The target was PqqD from Hyphomicrobiales, a peptide chaperone in the biosynthesis of pyrroloquinoline quinone. The site we will look at was a patch of strands and adjoining loops, and the binder was a nanobody of 113 residues.

The target sequence: MGDARCADAGLWRSGAHPARRIPSGGQKVSTPRTRAIVSQDARPTLPHHIRIQFDPVRQAWAVLSPERVFWPNDVSLDILRLCDGRSTVAAITDRLAAEYDADAKDVAADVHDFLQEWTDKLLVKL

The starting nanobody: QVQLQESGGGLVQPGGSLRLSCAASGTIARILLLGWYRQAPGKERELVASIFSDGGTAYAESVEGRFTISRDNVKNTLYLQMNSLKPEDTAMYYCRDNTDDSWGQGTQVTVSS

Every structure was computed, and every statement about binding was inferred from those structures, with nothing measured. Numbering ran sequentially along each chain, not by an antibody scheme, and each trial was made on the running best and compared with it.

## Trial 1: Asp54Trp

Predicted binding deteriorated sharply after Asp54Trp, in CDR2. The aspartate had formed a salt bridge with the target's Arg51, and with tryptophan no reliable pose emerged. Trading a small counter-charge for a bulky, neutral ring was probably too disruptive, and the starting design stayed.

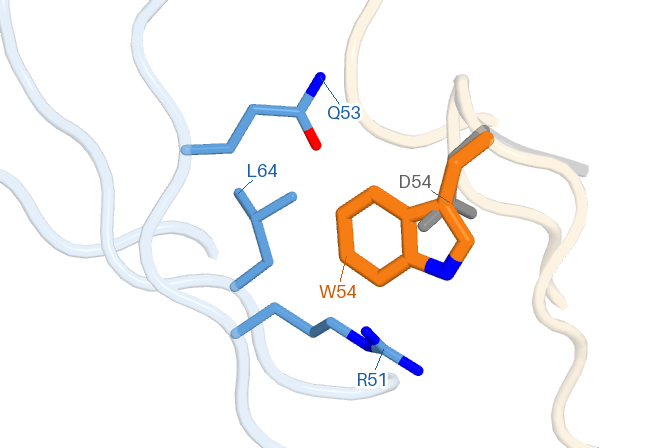
Asp54Trp near the target's Arg51, Gln53 and Leu64, with the old side chain gray, the new one orange and target residues blue. In every panel, a dashed line is a polar contact in that particular model; some don't hold up in repeat predictions, and the text doesn't count them.

## Trial 2: Asn98Thr

With Asn98Thr, in CDR3, the complex was predicted to form more readily. Asparagine had hydrogen-bonded to the backbone of the target's Glu67, whereas threonine lay against Arg68. The binder's Leu32 and Leu33 gave up some packing, so the contacts did not fully explain the gain. Thr98 was carried forward.

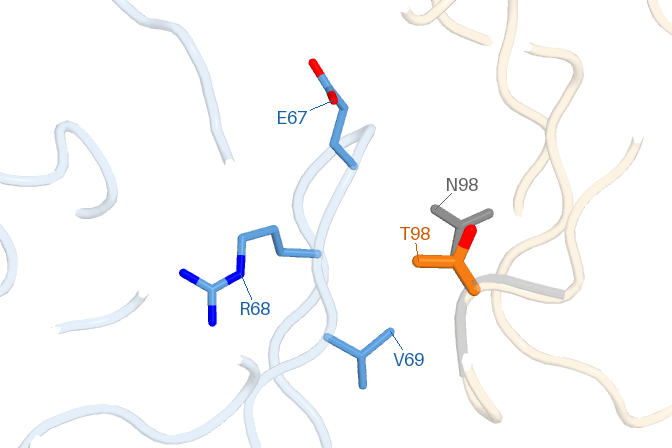
Asn98Thr beside the target's Glu67, Arg68 and Val69, with the old binder laid onto the new pose.

## Trial 3: Leu32Phe and Phe52Ser

Computationally, the binder carrying Leu32Phe and Phe52Ser bound far less favorably than the running best. In CDR1, Leu32 had rested on the target's Asp55 and Leu64, while in CDR2, Phe52 had covered Arg51, Leu64 and Ser65. The variant found no dependable pose and was dropped. Both mutations altered packing around Leu64, but this trial could not divide the blame.

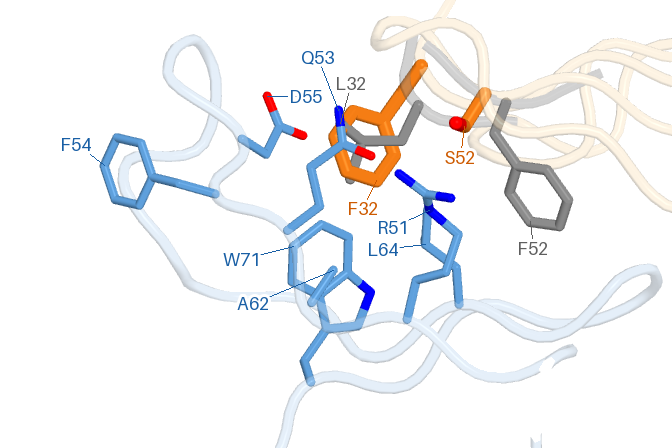
Leu32Phe and Phe52Ser, with target residues including Arg51, Asp55 and Leu64.

## Trial 4: Ala58Val

The Ala58Val variant kept its predicted affinity. Both residues at this CDR2 position touched the target's Pro66, so the added methyl groups apparently found little more to do. Elsewhere, the binder's Thr98 moved from the target's Arg68 to Glu67. Alanine stayed.

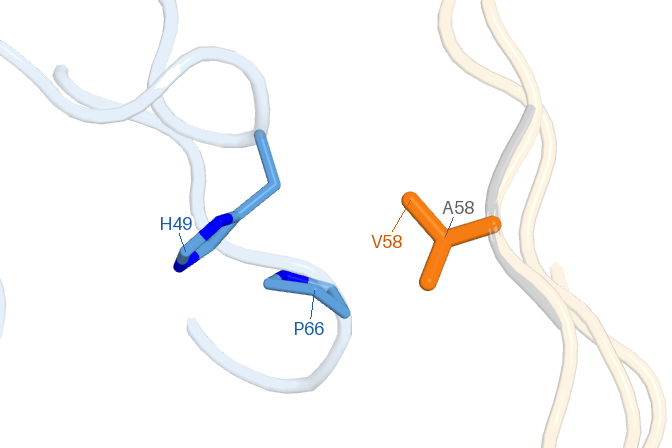
Ala58Val near the target's His49 and Pro66, with the old binder laid onto the new pose.

## Trial 5: Leu32Phe

Modelled binding deteriorated greatly after Leu32Phe alone. The ring retained leucine's contacts with the target's Asp55 and Leu64 and also reached Phe54 and Ala62, but the binder's Arg30 came away from the target's Val57. Touching more of the target was no advantage here, perhaps because the rigid ring crowded a space that suited leucine. Leu32 remained.

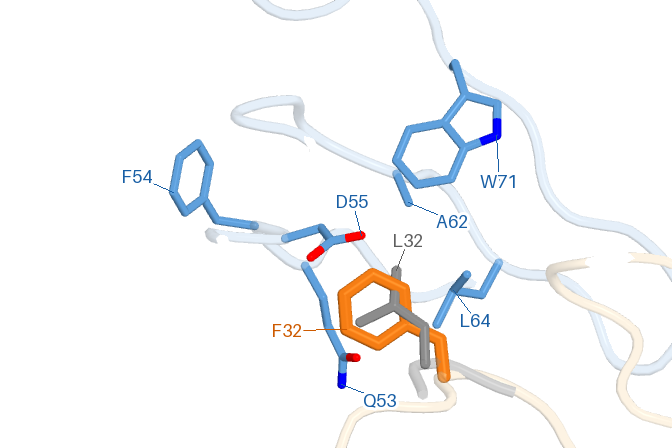
Leu32Phe among target residues including Phe54, Asp55, Ala62 and Leu64.

## Trial 6: Arg96Lys

After Arg96Lys, in CDR3, the complex was expected to form about as readily. Arginine had hydrogen-bonded to the backbone of the target's Glu67, and lysine made no lasting contact. That bond therefore seemed dispensable, at least with the positive charge preserved. The running best kept arginine.

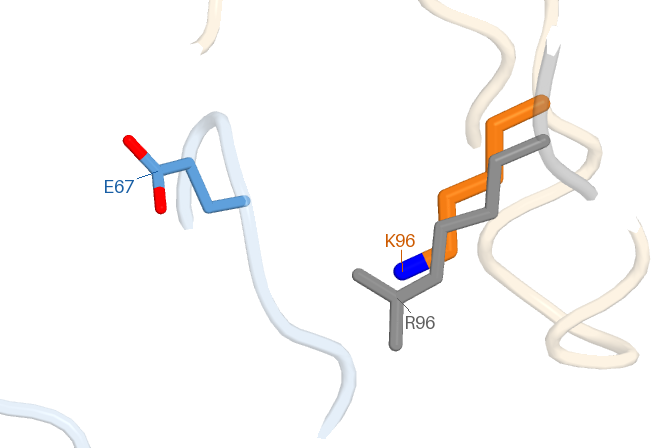
Arg96Lys with the target's Glu67.

## Trial 7: Leu33Val

Computationally, the binder carrying Leu33Val bound favorably compared with the running best. At this CDR1 position leucine had touched the target's Val69, whereas valine met both Val69 and Leu64. The binder's Thr98 also gained contact with the target's Glu67. The shorter, branched side chain probably nestled better against this hydrophobic patch, and Val33 was adopted.

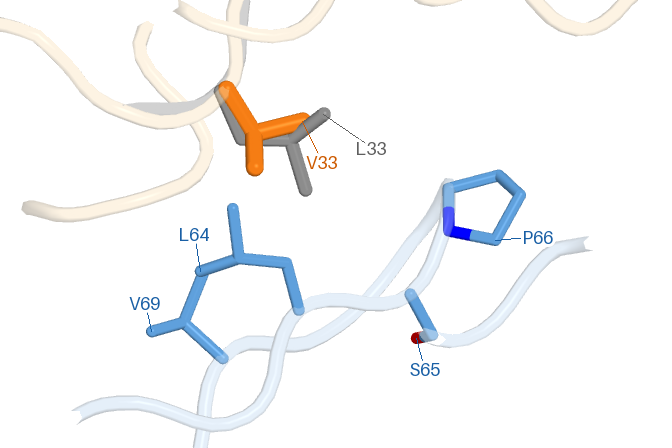
Leu33Val against the target's Leu64, Ser65, Pro66 and Val69, with the old binder laid onto the new pose.

## Trial 8: Thr99Ile

The Thr99Ile variant lost predicted affinity. In CDR3, threonine had leaned on the target's Trp71. Isoleucine lay against Arg58 and Val69 instead, and the binder's Val33 lost its own contact with Val69. The larger side chain may simply have displaced a well-seated neighbor, and it was not kept.

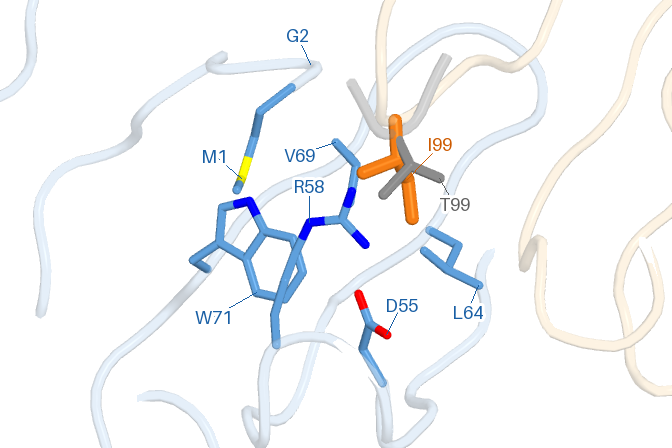
Thr99Ile with target residues including Arg58, Val69 and Trp71.

## Trial 9: Arg30Gly

Predicted binding remained comparable after Arg30Gly, in CDR1. Arginine had brushed the target's Val57, and glycine had no stable contact. Since a whole side chain could go unmissed, that contact probably contributed little. The running best was unchanged.

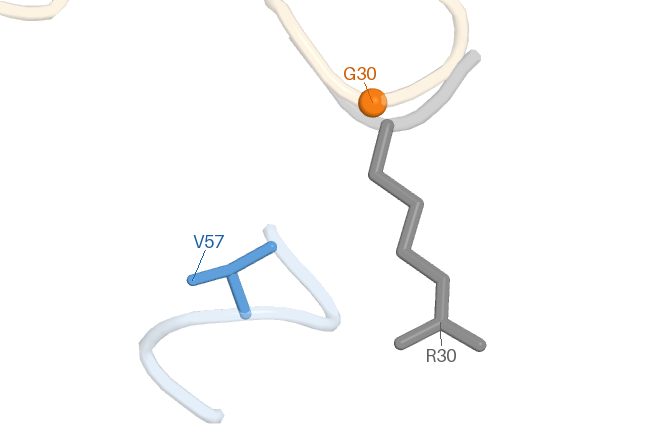
Arg30Gly near the target's Val57.

## Trial 10: Ser50Ile and Asp100Tyr

With Ser50Ile and Asp100Tyr, the complex was predicted to form far less readily. In CDR2, isoleucine still touched the target's Pro66 but could not make serine's hydrogen bond to its backbone. In CDR3, tyrosine only grazed the target's Arg58, with which aspartate had formed a salt bridge.

The pose shifted, and the binder's Tyr37 and Arg96 bonded to the Pro66 backbone, while packing on the target's Ser65, Glu67 and Val69 was lost. Neither mutation could be singled out, and both were discarded.

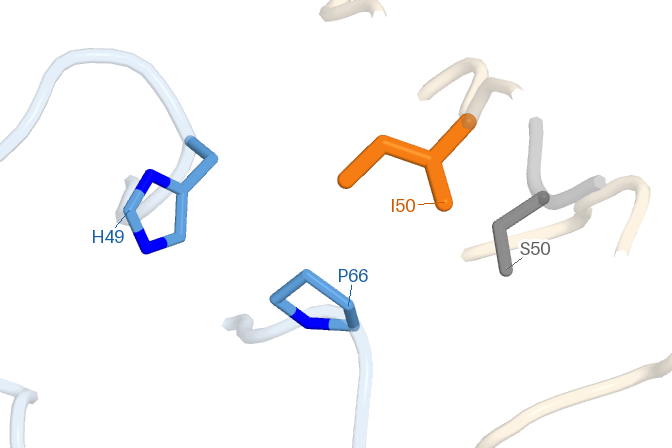
Ser50Ile beside the target's His49 and Pro66.

## Trial 11: Arg96Leu

Computationally, the binder carrying Arg96Leu bound unfavorably compared with the running best. Like lysine, leucine lost the hydrogen bond to the backbone of the target's Glu67. This time the pose also moved, and the binder's Asp54 lost a hydrogen bond to the target's Gln53. The contrast suggested that a long, positively charged side chain near the acidic Glu67 mattered more than the bond itself. Arg96 stayed.

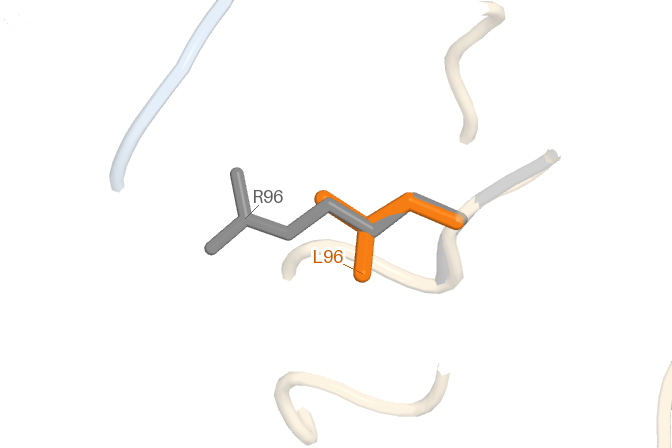
Arg96Leu, with the old binder laid onto the new pose and no target residue close enough to draw.

## Trial 12: Thr98Arg

The Thr98Arg variant lost a great deal of predicted affinity. Threonine had sat against the target's Glu67, and arginine yielded no trustworthy pose. An opposite charge might have seemed attractive, but the long side chain may have lacked room or been repelled by the target's Arg68. Threonine was retained.

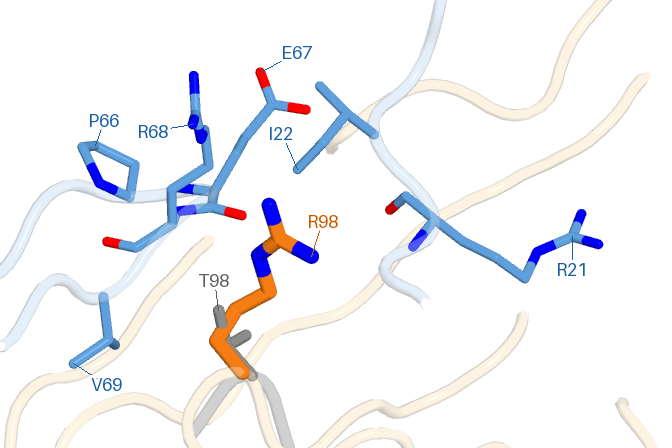
Thr98Arg near target residues including Glu67, Arg68 and Val69, with the variant laid onto the earlier design's pose.

## Trial 13: Phe52Tyr and Thr98Pro

Modelled binding deteriorated after Phe52Tyr and Thr98Pro together. Tyrosine added a hydrogen bond to the backbone of the target's His49 and stayed on Arg51, Leu64 and Ser65, though it left Pro66. Proline touched the target's Glu67, as threonine had.

However, the binder's Thr99 picked up the target's Val69, Arg96 lost its bond to Glu67, and Asp100 lost its salt bridge with Arg58. Proline may have distorted CDR3, although it was not tested alone. The pair was dropped.

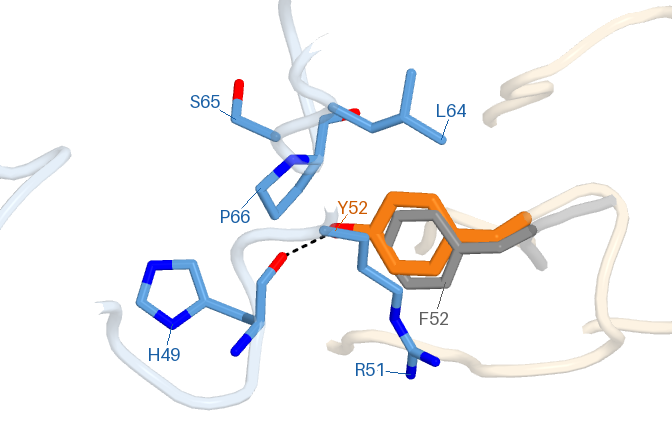
Phe52Tyr with the target's His49, Arg51, Leu64, Ser65 and Pro66.

## Trial 14: Asp101Gly

With Asp101Gly, the complex was expected to form as readily as before. Neither residue at this CDR3 position held a steady contact. The neighboring Asp100 lost its salt bridge to the target's Arg58 at no evident cost, suggesting that this pairing was secondary. Asp101 remained.

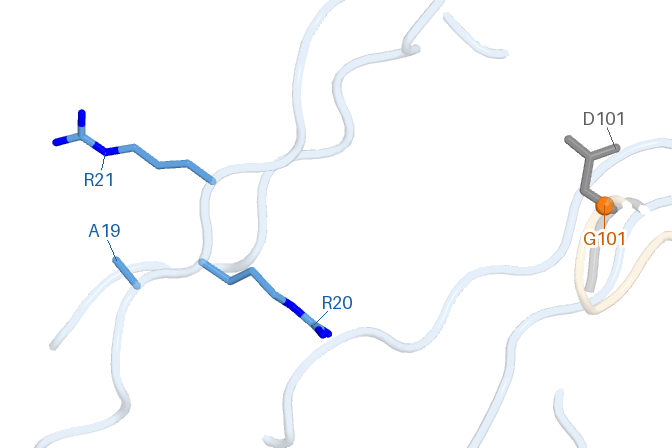
Asp101Gly near the target's Ala19, Arg20 and Arg21.

## Trial 15: Phe52Tyr and Gly56Leu

Computationally, the binder carrying Phe52Tyr and Gly56Leu bound more favorably than the running best. Tyrosine kept the phenylalanine's contacts, packed against the target's His49 and again hydrogen-bonded to its backbone. Also in CDR2, Gly56 had scarcely reached the target's Arg51, whereas leucine lay across His48, His49 and Arg51, and the pose shifted.

Together they extended the interface over the histidine loop, a plausible source of the gain, though neither could take the credit alone. Both were carried forward.

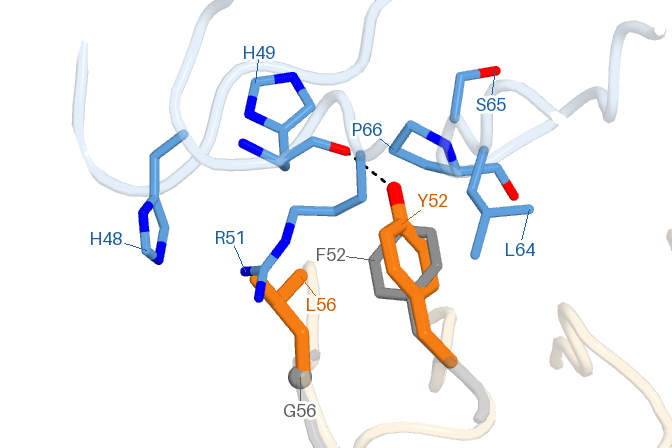
Phe52Tyr and Gly56Leu with target residues including His48, His49 and Arg51, the old binder laid onto the new pose.

## Trial 16: Arg30Gly

The Arg30Gly variant of this new running best kept its predicted affinity. Arginine's contact with the target's Val57 dwindled to a faint touch with glycine, again suggesting a peripheral role. Arginine stayed.

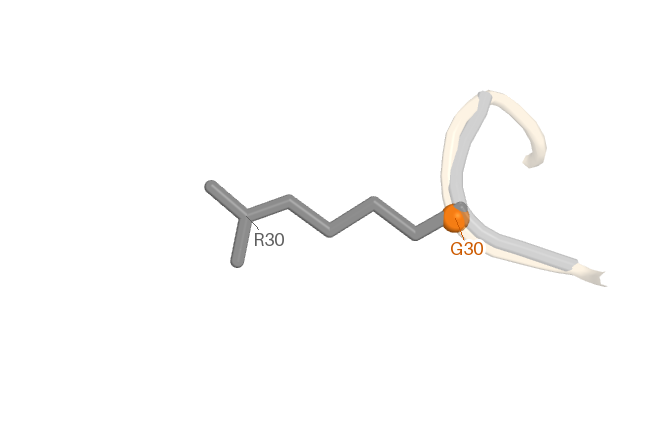
Arg30Gly, with the old binder laid onto the new pose and no target residue near enough to show.

## Trial 17: Ile28Leu

Predicted binding remained comparable after Ile28Leu, in CDR1. Neither isomer engaged the target consistently. The binder's Leu32 replaced Thr99 against the target's Trp71 with no apparent net effect, and Ile28 was kept.

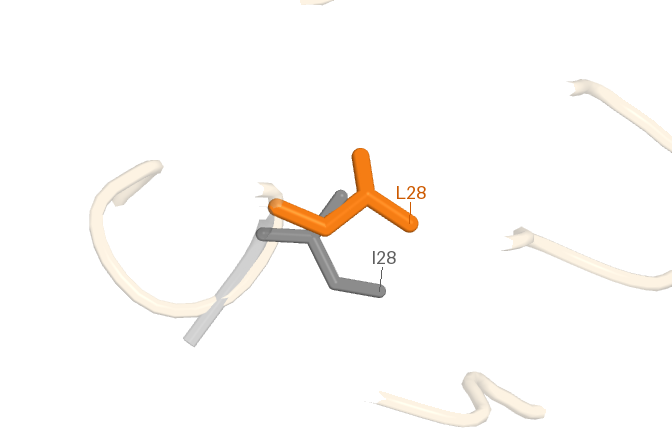
Ile28Leu, with no target residue close enough to draw.

## What the target wanted

The best design overall came from trial 15 and carried Leu33Val, Phe52Tyr, Gly56Leu and Asn98Thr. It was predicted to bind far better than the start, with a confidently modelled interface.

The final sequence: QVQLQESGGGLVQPGGSLRLSCAASGTIARILVLGWYRQAPGKERELVASIYSDGLTAYAESVEGRFTISRDNVKNTLYLQMNSLKPEDTAMYYCRDTTDDSWGQGTQVTVSS

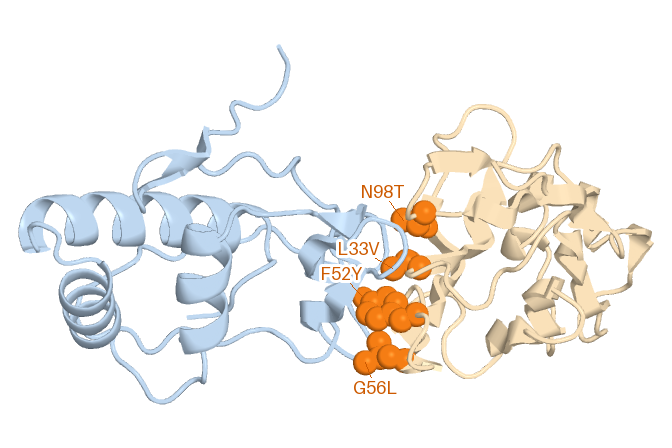
The final complex, with the target pale blue, the binder pale orange and side chains that differ from the start as orange spheres.

The predictions favored compact hydrophobic residues in CDR1, with Leu32 and Val33 on the target's Leu64 and Val33 also on Val69. In CDR2, they favored Tyr52 and Leu56 together over the target's His49 and Arg51, with acidic Asp54 pairing with Arg51. The binder's small, polar Ser50 and Ser53 supplied hydrogen bonds to the target's Pro66 backbone and Gln53, while framework Tyr37 and Leu47 rested on Glu67. In CDR3, the predictions preferred a positive charge at 96, threonine at 98 against the target's Glu67 and Arg68, and threonine at 99 against Trp71.

Binder positions 28, 30, 58 and 101 tolerated the mutations tried. What the predictions argued against was extra bulk in the wrong place, namely phenylalanine at 32, tryptophan at 54, arginine at 98 or isoleucine at 99, along with leucine in place of the charge at 96. They also disfavored Ser50Ile with Asp100Tyr, and Thr98Pro with Phe52Tyr. Added size was favored only at the histidine loop, and elsewhere the modelled interface did best with side chains that fitted the room available.